# Mutations in a nanobody designed against an Aggregatibacter chaperone

The target was a molecular chaperone from Aggregatibacter, or possibly one domain of it.

Target sequence: MQRICKTLFFMTALLPFGVMAKVSVTNPTIIATQQAGEPSAIFMELHNSDNQAVNLAMVQSSQPANLVLHGTQNGKMITTTGIEIPAKGNVQLKPGGLHIMVFDSAKVLRAGERFPLTLMFDNGEKVAVDAAIVGH

Starting nanobody, with each chain numbered sequentially: QVQLVESGGGLVQAGGSLRLSCAASGSISSIALAGWYRQAPGKQRDFLAVIISDGDTKYADSVKGRFTISRDNAKNTAYLQMNSLKVEDTAVYYCAAIPDVRSLLLYWGQGTQVTVSS

This is the structural model for those sequences.
Amino acid sequence: MQRICKTLFFMTALLPFGVMAKVSVTNPTIIATQQAGEPSAIFMELHNSDNQAVNLAMVQSSQPANLVLHGTQNGKMITTTGIEIPAKGNVQLKPGGLHIMVFDSAKVLRAGERFPLTLMFDNGEKVAVDAAIVGH
Amino acid sequence: QVQLVESGGGLVQAGGSLRLSCAASGSISSIALAGWYRQAPGKQRDFLAVIISDGDTKYADSVKGRFTISRDNAKNTAYLQMNSLKVEDTAVYYCAAIPDVRSLLLYWGQGTQVTVSS
């Protein structure tokens, strides 16, 4: 007499827990310019709610310009290849510290307008940001 | 207060060379960035070159290989060496500088005329 073994397996798809973690941005701003091509800078605060550190590796914009990650070392402006945001931590981009330089912008950056940018992190996340163009 | 003064402009024949200087004076702690720009009549001001305090440089494609930016930190002076000049290089040349990384305020010079004759 043959017994049929019935095994009901619920296929529980384990969603990656890290998919729920996000970097958020507070007060993204960019300095207004008077001339196209004039250099500018972007400031913001980055908040990492994840249990693992993430690295801001690249920034891009749909407005033609060169965006470069910078830092400050011994009172000097330096190029950097990334900005680490600690687990459960915050990083501020500000004058005299870490910031994003804008070179060769195709348009004049007018106060009261917005500057679109995308932050790209080494965990594969992308964060769209509209920076407020502000005067000095 | 910071003041930028360009010098070294003038008339030159096509194929010739000029060296521009930008001397910074006033309340200067450390120049974070110095750059050169130009404006031809009826045109927008164009980026040419920038040098950052760590020595990194960037050039516009139109001048790469012909123009060289450099700086003398002891003199608070930036230079633009312009070689193989063309008639289309005729413009007013402006220097710009960020003399304090903490404020990131950009200052401009008054400009110096460069005229390239054929």
């Amino acid at each position: 007499m043959q017994r049929i073994c019935k095994t009901l397996f619920f296929m529980t798809a384990l969603l990656p827990f890290g998919v729920m973690a996000k970097v958020s941005v507070t007060n993204p701003t960019i300095i207004a310019t008077q001339q196209a091509g004039e250099p500018s800078a972007i400031f913001m605060e980055l908040h990492n709610s994840d249990n693992q550190a993430v690295n801001l590796a690249m920034v891009q914009s749909s407005q033609p310009a060169n965006l470069v990650l910078h830092g400050t070392q011994n009172g000097k402006m330096i190029t950097t290849t990334g900005i680490e945001i600690p687990a459960k931590g915050n990083v501020q981009l500000k004058p005299g510290g870490l910031h994003i330089m804008v070179f060769d912008s195709a348009k004049v950056l007018r106060a009261g307008e917005r500057f679109p940018l995308t932050l790209m992190f080494d965990n594969g996340e992308k964060v769209a940001v509209d920076a407020a163009i502000v005067g000095h | 207060q910071v003041q930028l003064v360009e010098s070294g402009g003038g008339l030159v024949q096509a194929g010739g060379s000029l060296r521009l200087s930008c001397a910074a004076s006033g309340s200067i702690s450390s120049i974070a960035l110095a750059g050169w720009y130009r404006q031809a009549p009826g045109k927008q001001r164009d980026f040419l070159a920038v040098i950052i305090s760590d020595g990194d440089t960037k050039y516009a494609d139109s001048v790469k290989g012909r123009f060289t930016i450099s700086r003398d930190n002891a003199k608070n002076t930036a230079y633009l060496q312009m070689n193989s000049l063309k008639v289309e290089d005729t413009a007013v040349y402006y220097c710009a500088a960020i003399p304090d990384v903490r404020s990131l305020l950009l200052y401009w010079g008054q400009g110096t005329q460069v005229t390239v004759s054929s």

Nothing was measured experimentally; all structures and binding effects were computational predictions.

Mutant 1. The mutation p.Asp54Ser changed a binder CDR2 residue that lay against target Ile78 and hydrogen-bonded to the Thr79 backbone. Applied to the starting design, it was predicted to be highly detrimental to binding. No reliable pose emerged, so contacts could not explain the loss, and the starting design remained the current lead.

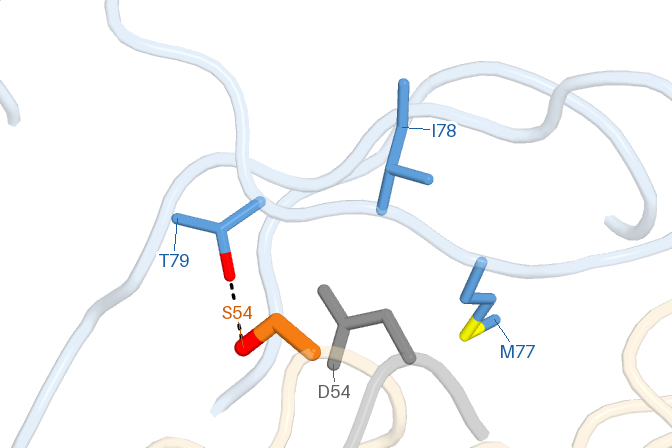
The p.Asp54Ser site, with the old side chain gray, the new one orange, and target Met77, Ile78 and Thr79 blue. Here and below, any dashes link polar atoms that lie close in one sampled model; a bond that most other predictions lack is treated as absent in the text.

Mutant 2. In CDR1, p.Ser30Glu replaced a serine that only grazed target Gly75. The mutation disfavored predicted binding. The complex could not be modelled with confidence, though a longer, charged side chain may have been hard to accommodate beside that loop.

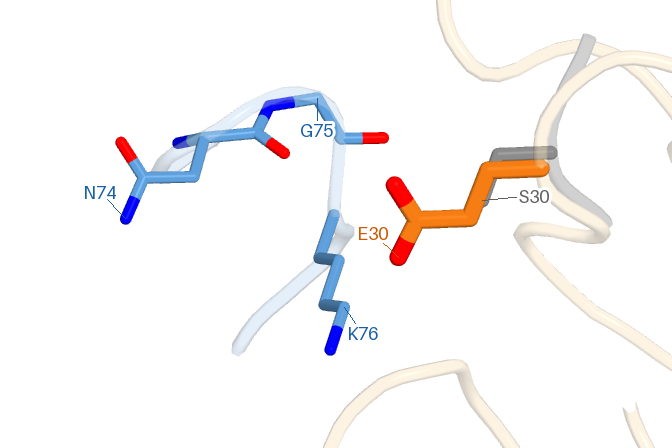
The p.Ser30Glu mutant laid onto the earlier pose, with target Asn74, Gly75 and Lys76.

Mutant 3. In CDR3, p.Arg102Val replaced an arginine that brushed target Pro95 and Gly96. The variant was predicted to be affinity-enhancing and became the current lead. Val102 touched those residues just as lightly, but neighboring binder Val101 gained contact with target Lys76. The compact, branched valine may have helped indirectly by shaping the loop.

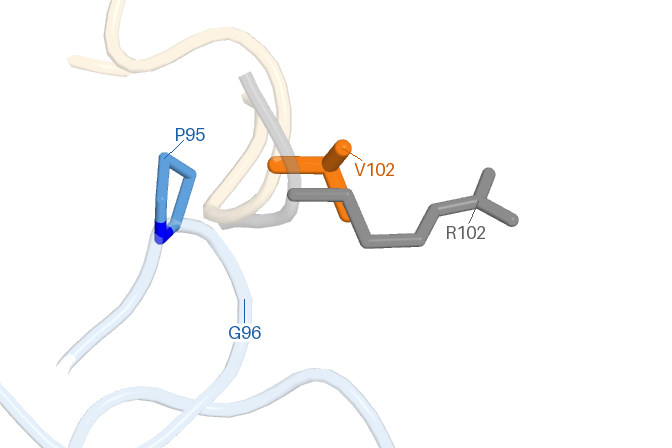
The p.Arg102Val site beside target Pro95 and Gly96.

Mutant 4. The CDR3 mutation p.Leu104Asp put a charge where leucine had rested on target Phe43. In this binder, it reduced computed binding. The nanobody docked differently, with Asp104 touching and hydrogen-bonding to target His70. A carboxylate, being costly to strip of water, probably suited the leucine's nonpolar site poorly.

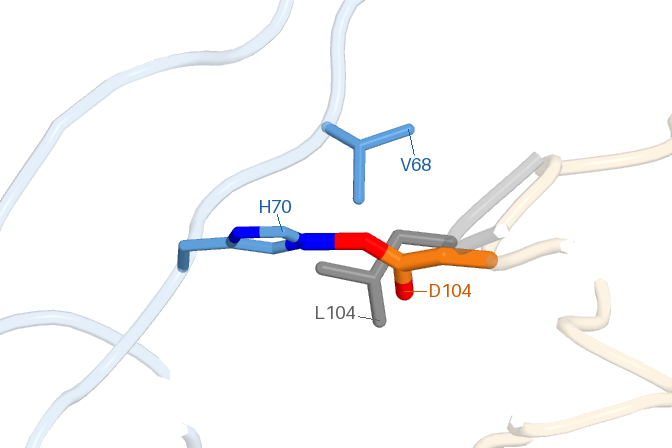
The p.Leu104Asp site with target Val68 and His70, the previous binder superimposed on the mutant's pose.

Mutant 5. With p.Leu104Phe, the same leucine on target Phe43 became aromatic. Introducing it raised predicted binding, and this mutant became the current lead. Phe104 contacted target Ile31, Ala41, Phe43, Met77, Pro95, His99 and Met101, while its backbone hydrogen-bonded to His136. Elsewhere, binder Leu33 reached target Met77, binder Trp108 hydrogen-bonded to target Glu38, and binder Val101 traded target Lys76 for Gly96. The larger ring probably filled a mostly hydrophobic pocket more completely.

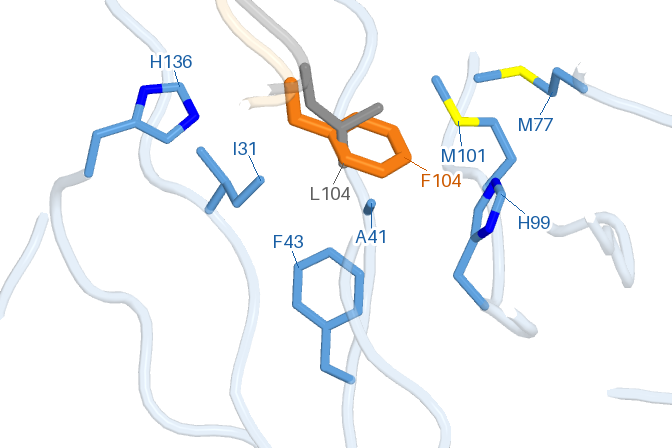
The p.Leu104Phe site among target Ile31, Ala41, Phe43, Met77, His99, Met101 and His136.

Mutant 6. The CDR3 mutation p.Ser103Leu enlarged a residue in marginal contact with target His136. Applied to the current lead, it was predicted to be strongly detrimental to binding. No dependable pose was obtained. Serine may have mattered more for the loop's conformation than for direct contact.

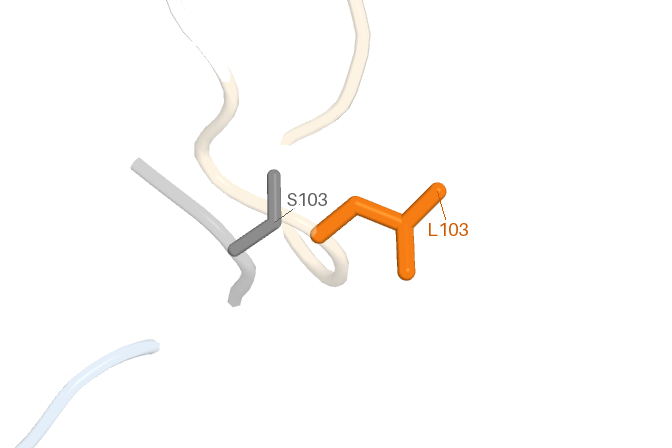
The p.Ser103Leu mutant laid onto the earlier pose.

Mutant 7. With p.Ser103Asp, the same serine near target His136 became acidic. This strongly disfavored modelled binding. Asp103 made no consistent target contact, and binder Phe104 lost touch with target Met101. The results for both leucine and aspartate suggested that a small, neutral residue here helped seat the adjacent ring.

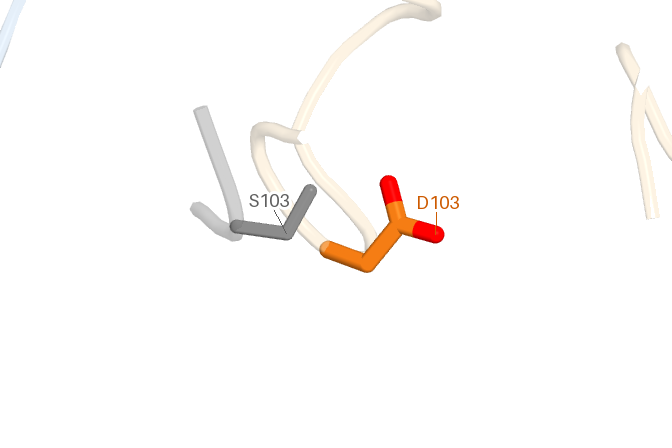
The p.Ser103Asp site, with the previous binder superimposed on the mutant's pose.

Mutant 8. The mutation p.Phe104Glu replaced the ring in the target pocket around Phe43 and Met101. The variant was predicted to be sharply affinity-lowering. The pose changed, and Glu104 lay against target His70, without the pocket contacts or the His136 hydrogen bond. As with aspartate, the pocket apparently could not accommodate a negative charge.

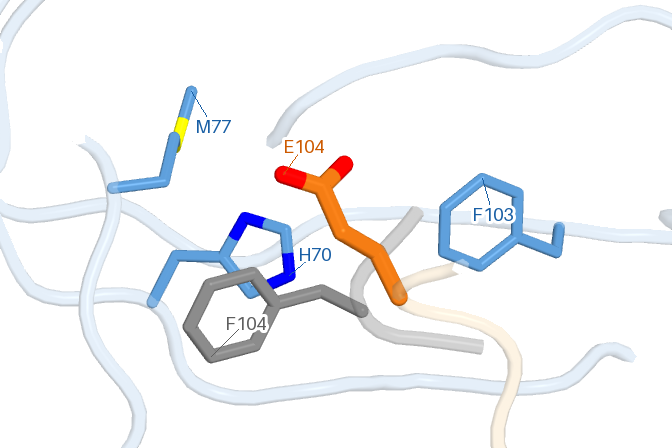
The p.Phe104Glu site with target His70, Met77 and Phe103, the previous binder superimposed on the mutant's pose.

Mutant 9. In CDR2, p.Ile52Leu moved the branch point of a side chain touching target His70, Met77 and Ile78. In this binder, it greatly reduced predicted binding. Leu52 kept His70 and Met77 but lost Ile78, and binder Leu33, Arg45 and Ser53 lost their packing against target Pro39, Gln35 and Met77, respectively. Because the two isomers are similarly hydrophobic, shape was the likely cause.

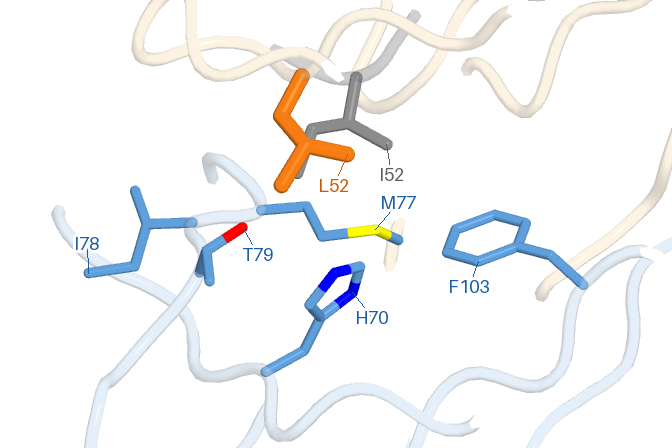
The p.Ile52Leu site with target His70, Met77, Ile78, Thr79 and Phe103.

Mutant 10. The mutation p.Asp54Ala trimmed a residue that touched target Ile78, hydrogen-bonded to the Thr79 backbone and shared a main-chain hydrogen bond with Met77. Introducing it left predicted binding about the same, and the current lead kept aspartate. Ala54 preserved the Met77 bond and Ile78 contact, although the Thr79 bond disappeared, as did binder Ser53's packing against target Met77. The carboxylate thus seemed dispensable, which left serine's large penalty in the starting design unexplained.

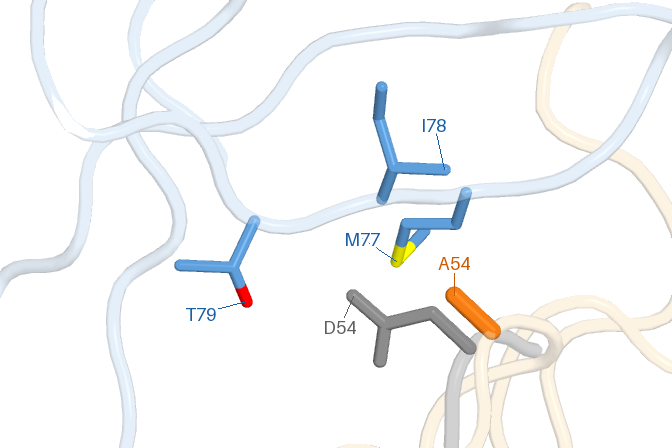
The p.Asp54Ala site beside target Met77, Ile78 and Thr79.

Mutant 11. In CDR2, p.Asp56Glu lengthened a residue that hydrogen-bonded to target Thr79. Applied to the current lead, it was predicted to be detrimental to binding. Glu56 touched Thr79 without that bond, while binder Lys58 gained contact with target Asn66. The extra methylene probably carried the carboxylate out of bonding position.

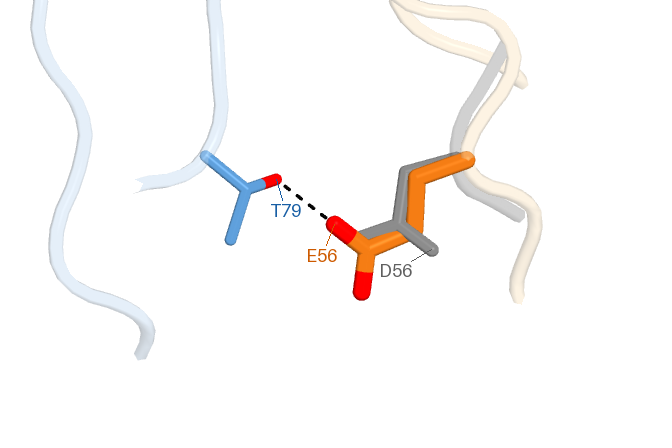
The p.Asp56Glu site beside target Thr79.

Mutant 12. The CDR2 mutation p.Val50Leu enlarged a side chain resting on target Phe103. It heavily disfavored computed binding. Leu50 still met Phe103, but binder Arg45 lost its packing against target Gln35, and target Met77 lost both its packing with binder Ser53 and its main-chain bond to binder Asp54. The added bulk may have wedged the surfaces apart.

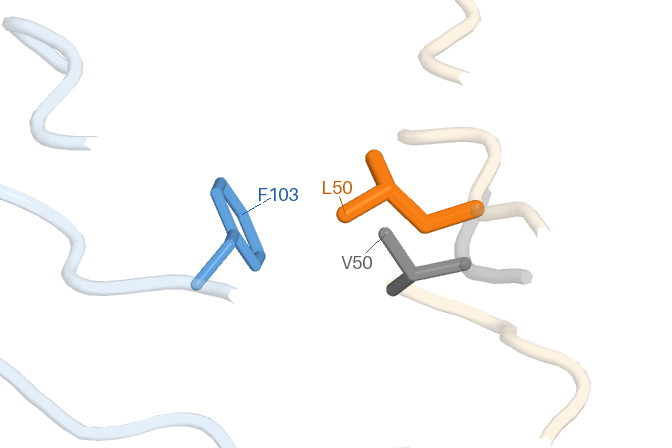
The p.Val50Leu site beside target Phe103.

Mutant 13. In CDR3, p.Leu106Lys placed a positive charge where leucine lay against target Glu38 and Pro39. The variant was predicted to be strongly affinity-lowering. Lys106 kept both contacts and added a salt bridge to Glu38 and a hydrogen bond to the Pro39 backbone. However, binder Phe104 and Trp108 lost their hydrogen bonds to target His136 and Glu38, and binder Val101 no longer packed against target Gly96. The new polar interactions may have pulled CDR3 out of place.

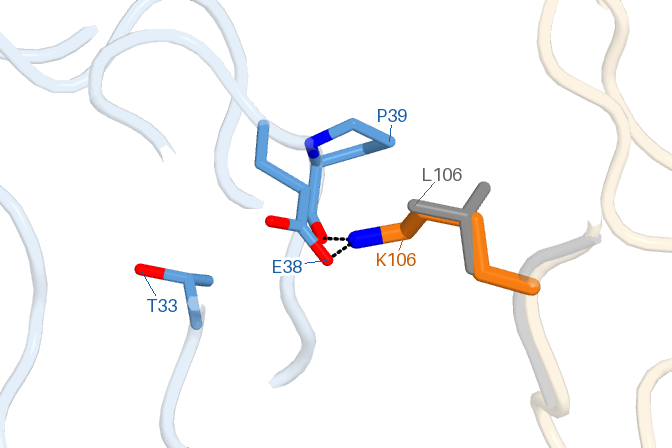
The p.Leu106Lys site with target Thr33, Glu38 and Pro39.

Mutant 14. In CDR2, p.Lys58Asn exchanged a lysine touching target Phe103 for a shorter, neutral amide. In this binder, it boosted predicted binding, and the mutant became the current lead. Asn58 kept the Phe103 contact and hydrogen-bonded to target Asn66, although binder Trp108 lost its bond to target Glu38. Amides can both donate and accept hydrogen bonds, and this pairing plausibly supplied the gain.

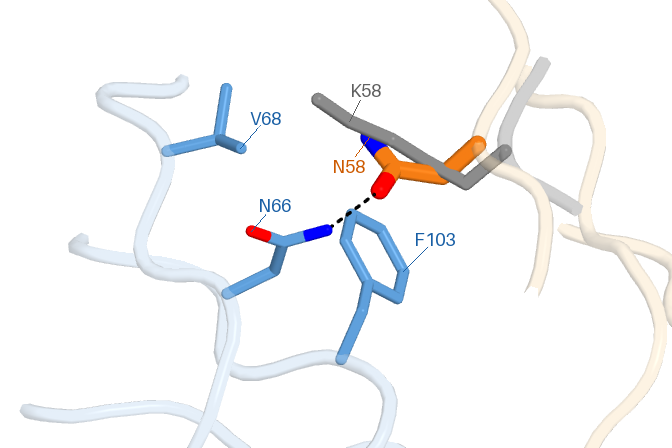
The p.Lys58Asn site with target Asn66, Val68 and Phe103.

Mutant 15. The mutation p.Asp54Tyr put a large ring at the position contacting target Met77, Ile78 and Thr79. Introducing it lowered predicted binding. Tyr54 lay against target Lys76 and Ile78 but made neither of aspartate's hydrogen bonds, and binder Ser53 lost its packing against target Met77. Alanine had kept the main-chain bond to Met77, so tyrosine's bulk may have hurt by preventing that close approach.

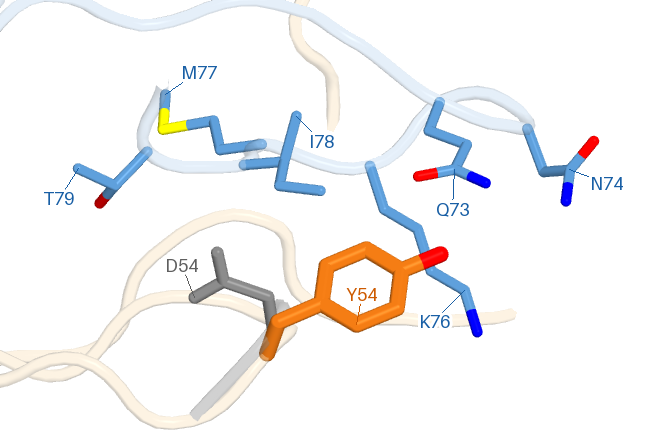
The p.Asp54Tyr site with target Gln73, Asn74, Lys76, Met77, Ile78 and Thr79.

The best design overall was mutant 14, which combined p.Arg102Val, p.Leu104Phe and p.Lys58Asn. It was predicted to bind far better than the starting nanobody, and its interface was modelled with confidence.

Final sequence: QVQLVESGGGLVQAGGSLRLSCAASGSISSIALAGWYRQAPGKQRDFLAVIISDGDTNYADSVKGRFTISRDNAKNTAYLQMNSLKVEDTAVYYCAAIPDVVSFLLYWGQGTQVTVSS

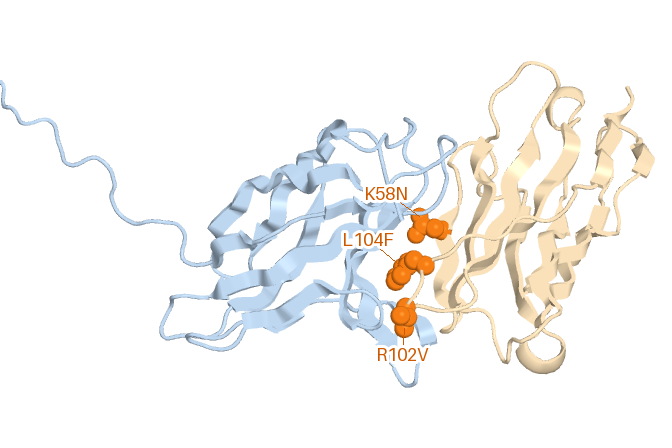
The final complex, with the target pale blue, the binder pale orange and the mutated side chains as orange spheres.

In the binder's CDR3, the predictions favored phenylalanine at 104 to fill the hydrophobic pocket around target Phe43. Around it they favored valine over arginine at 102, a small serine at 103, and leucine at 106 against target Glu38 and Pro39.

In CDR2, they favored a close fit to the target's Met77 to Thr79 strand and Phe103: beta-branched Val50 and Ile52, a short Asp56 to hydrogen-bond with target Thr79, and Asn58 to pair with target Asn66. Position 54 accepted aspartate or alanine, both of which kept the main-chain bond to target Met77. Other binder residues, including Leu33, Ser53, Val101 and the framework's Tyr37, Arg45, Phe47 and Trp108, also made contacts but were never varied.

The predictions argued against acids at 104, glutamate at 30 or 56, leucine at 50 or 52, larger residues at 103, serine or tyrosine at 54, and lysine at 106. Even a conservative swap or a new salt bridge was disfavored when it came with lost contacts across the rest of the interface.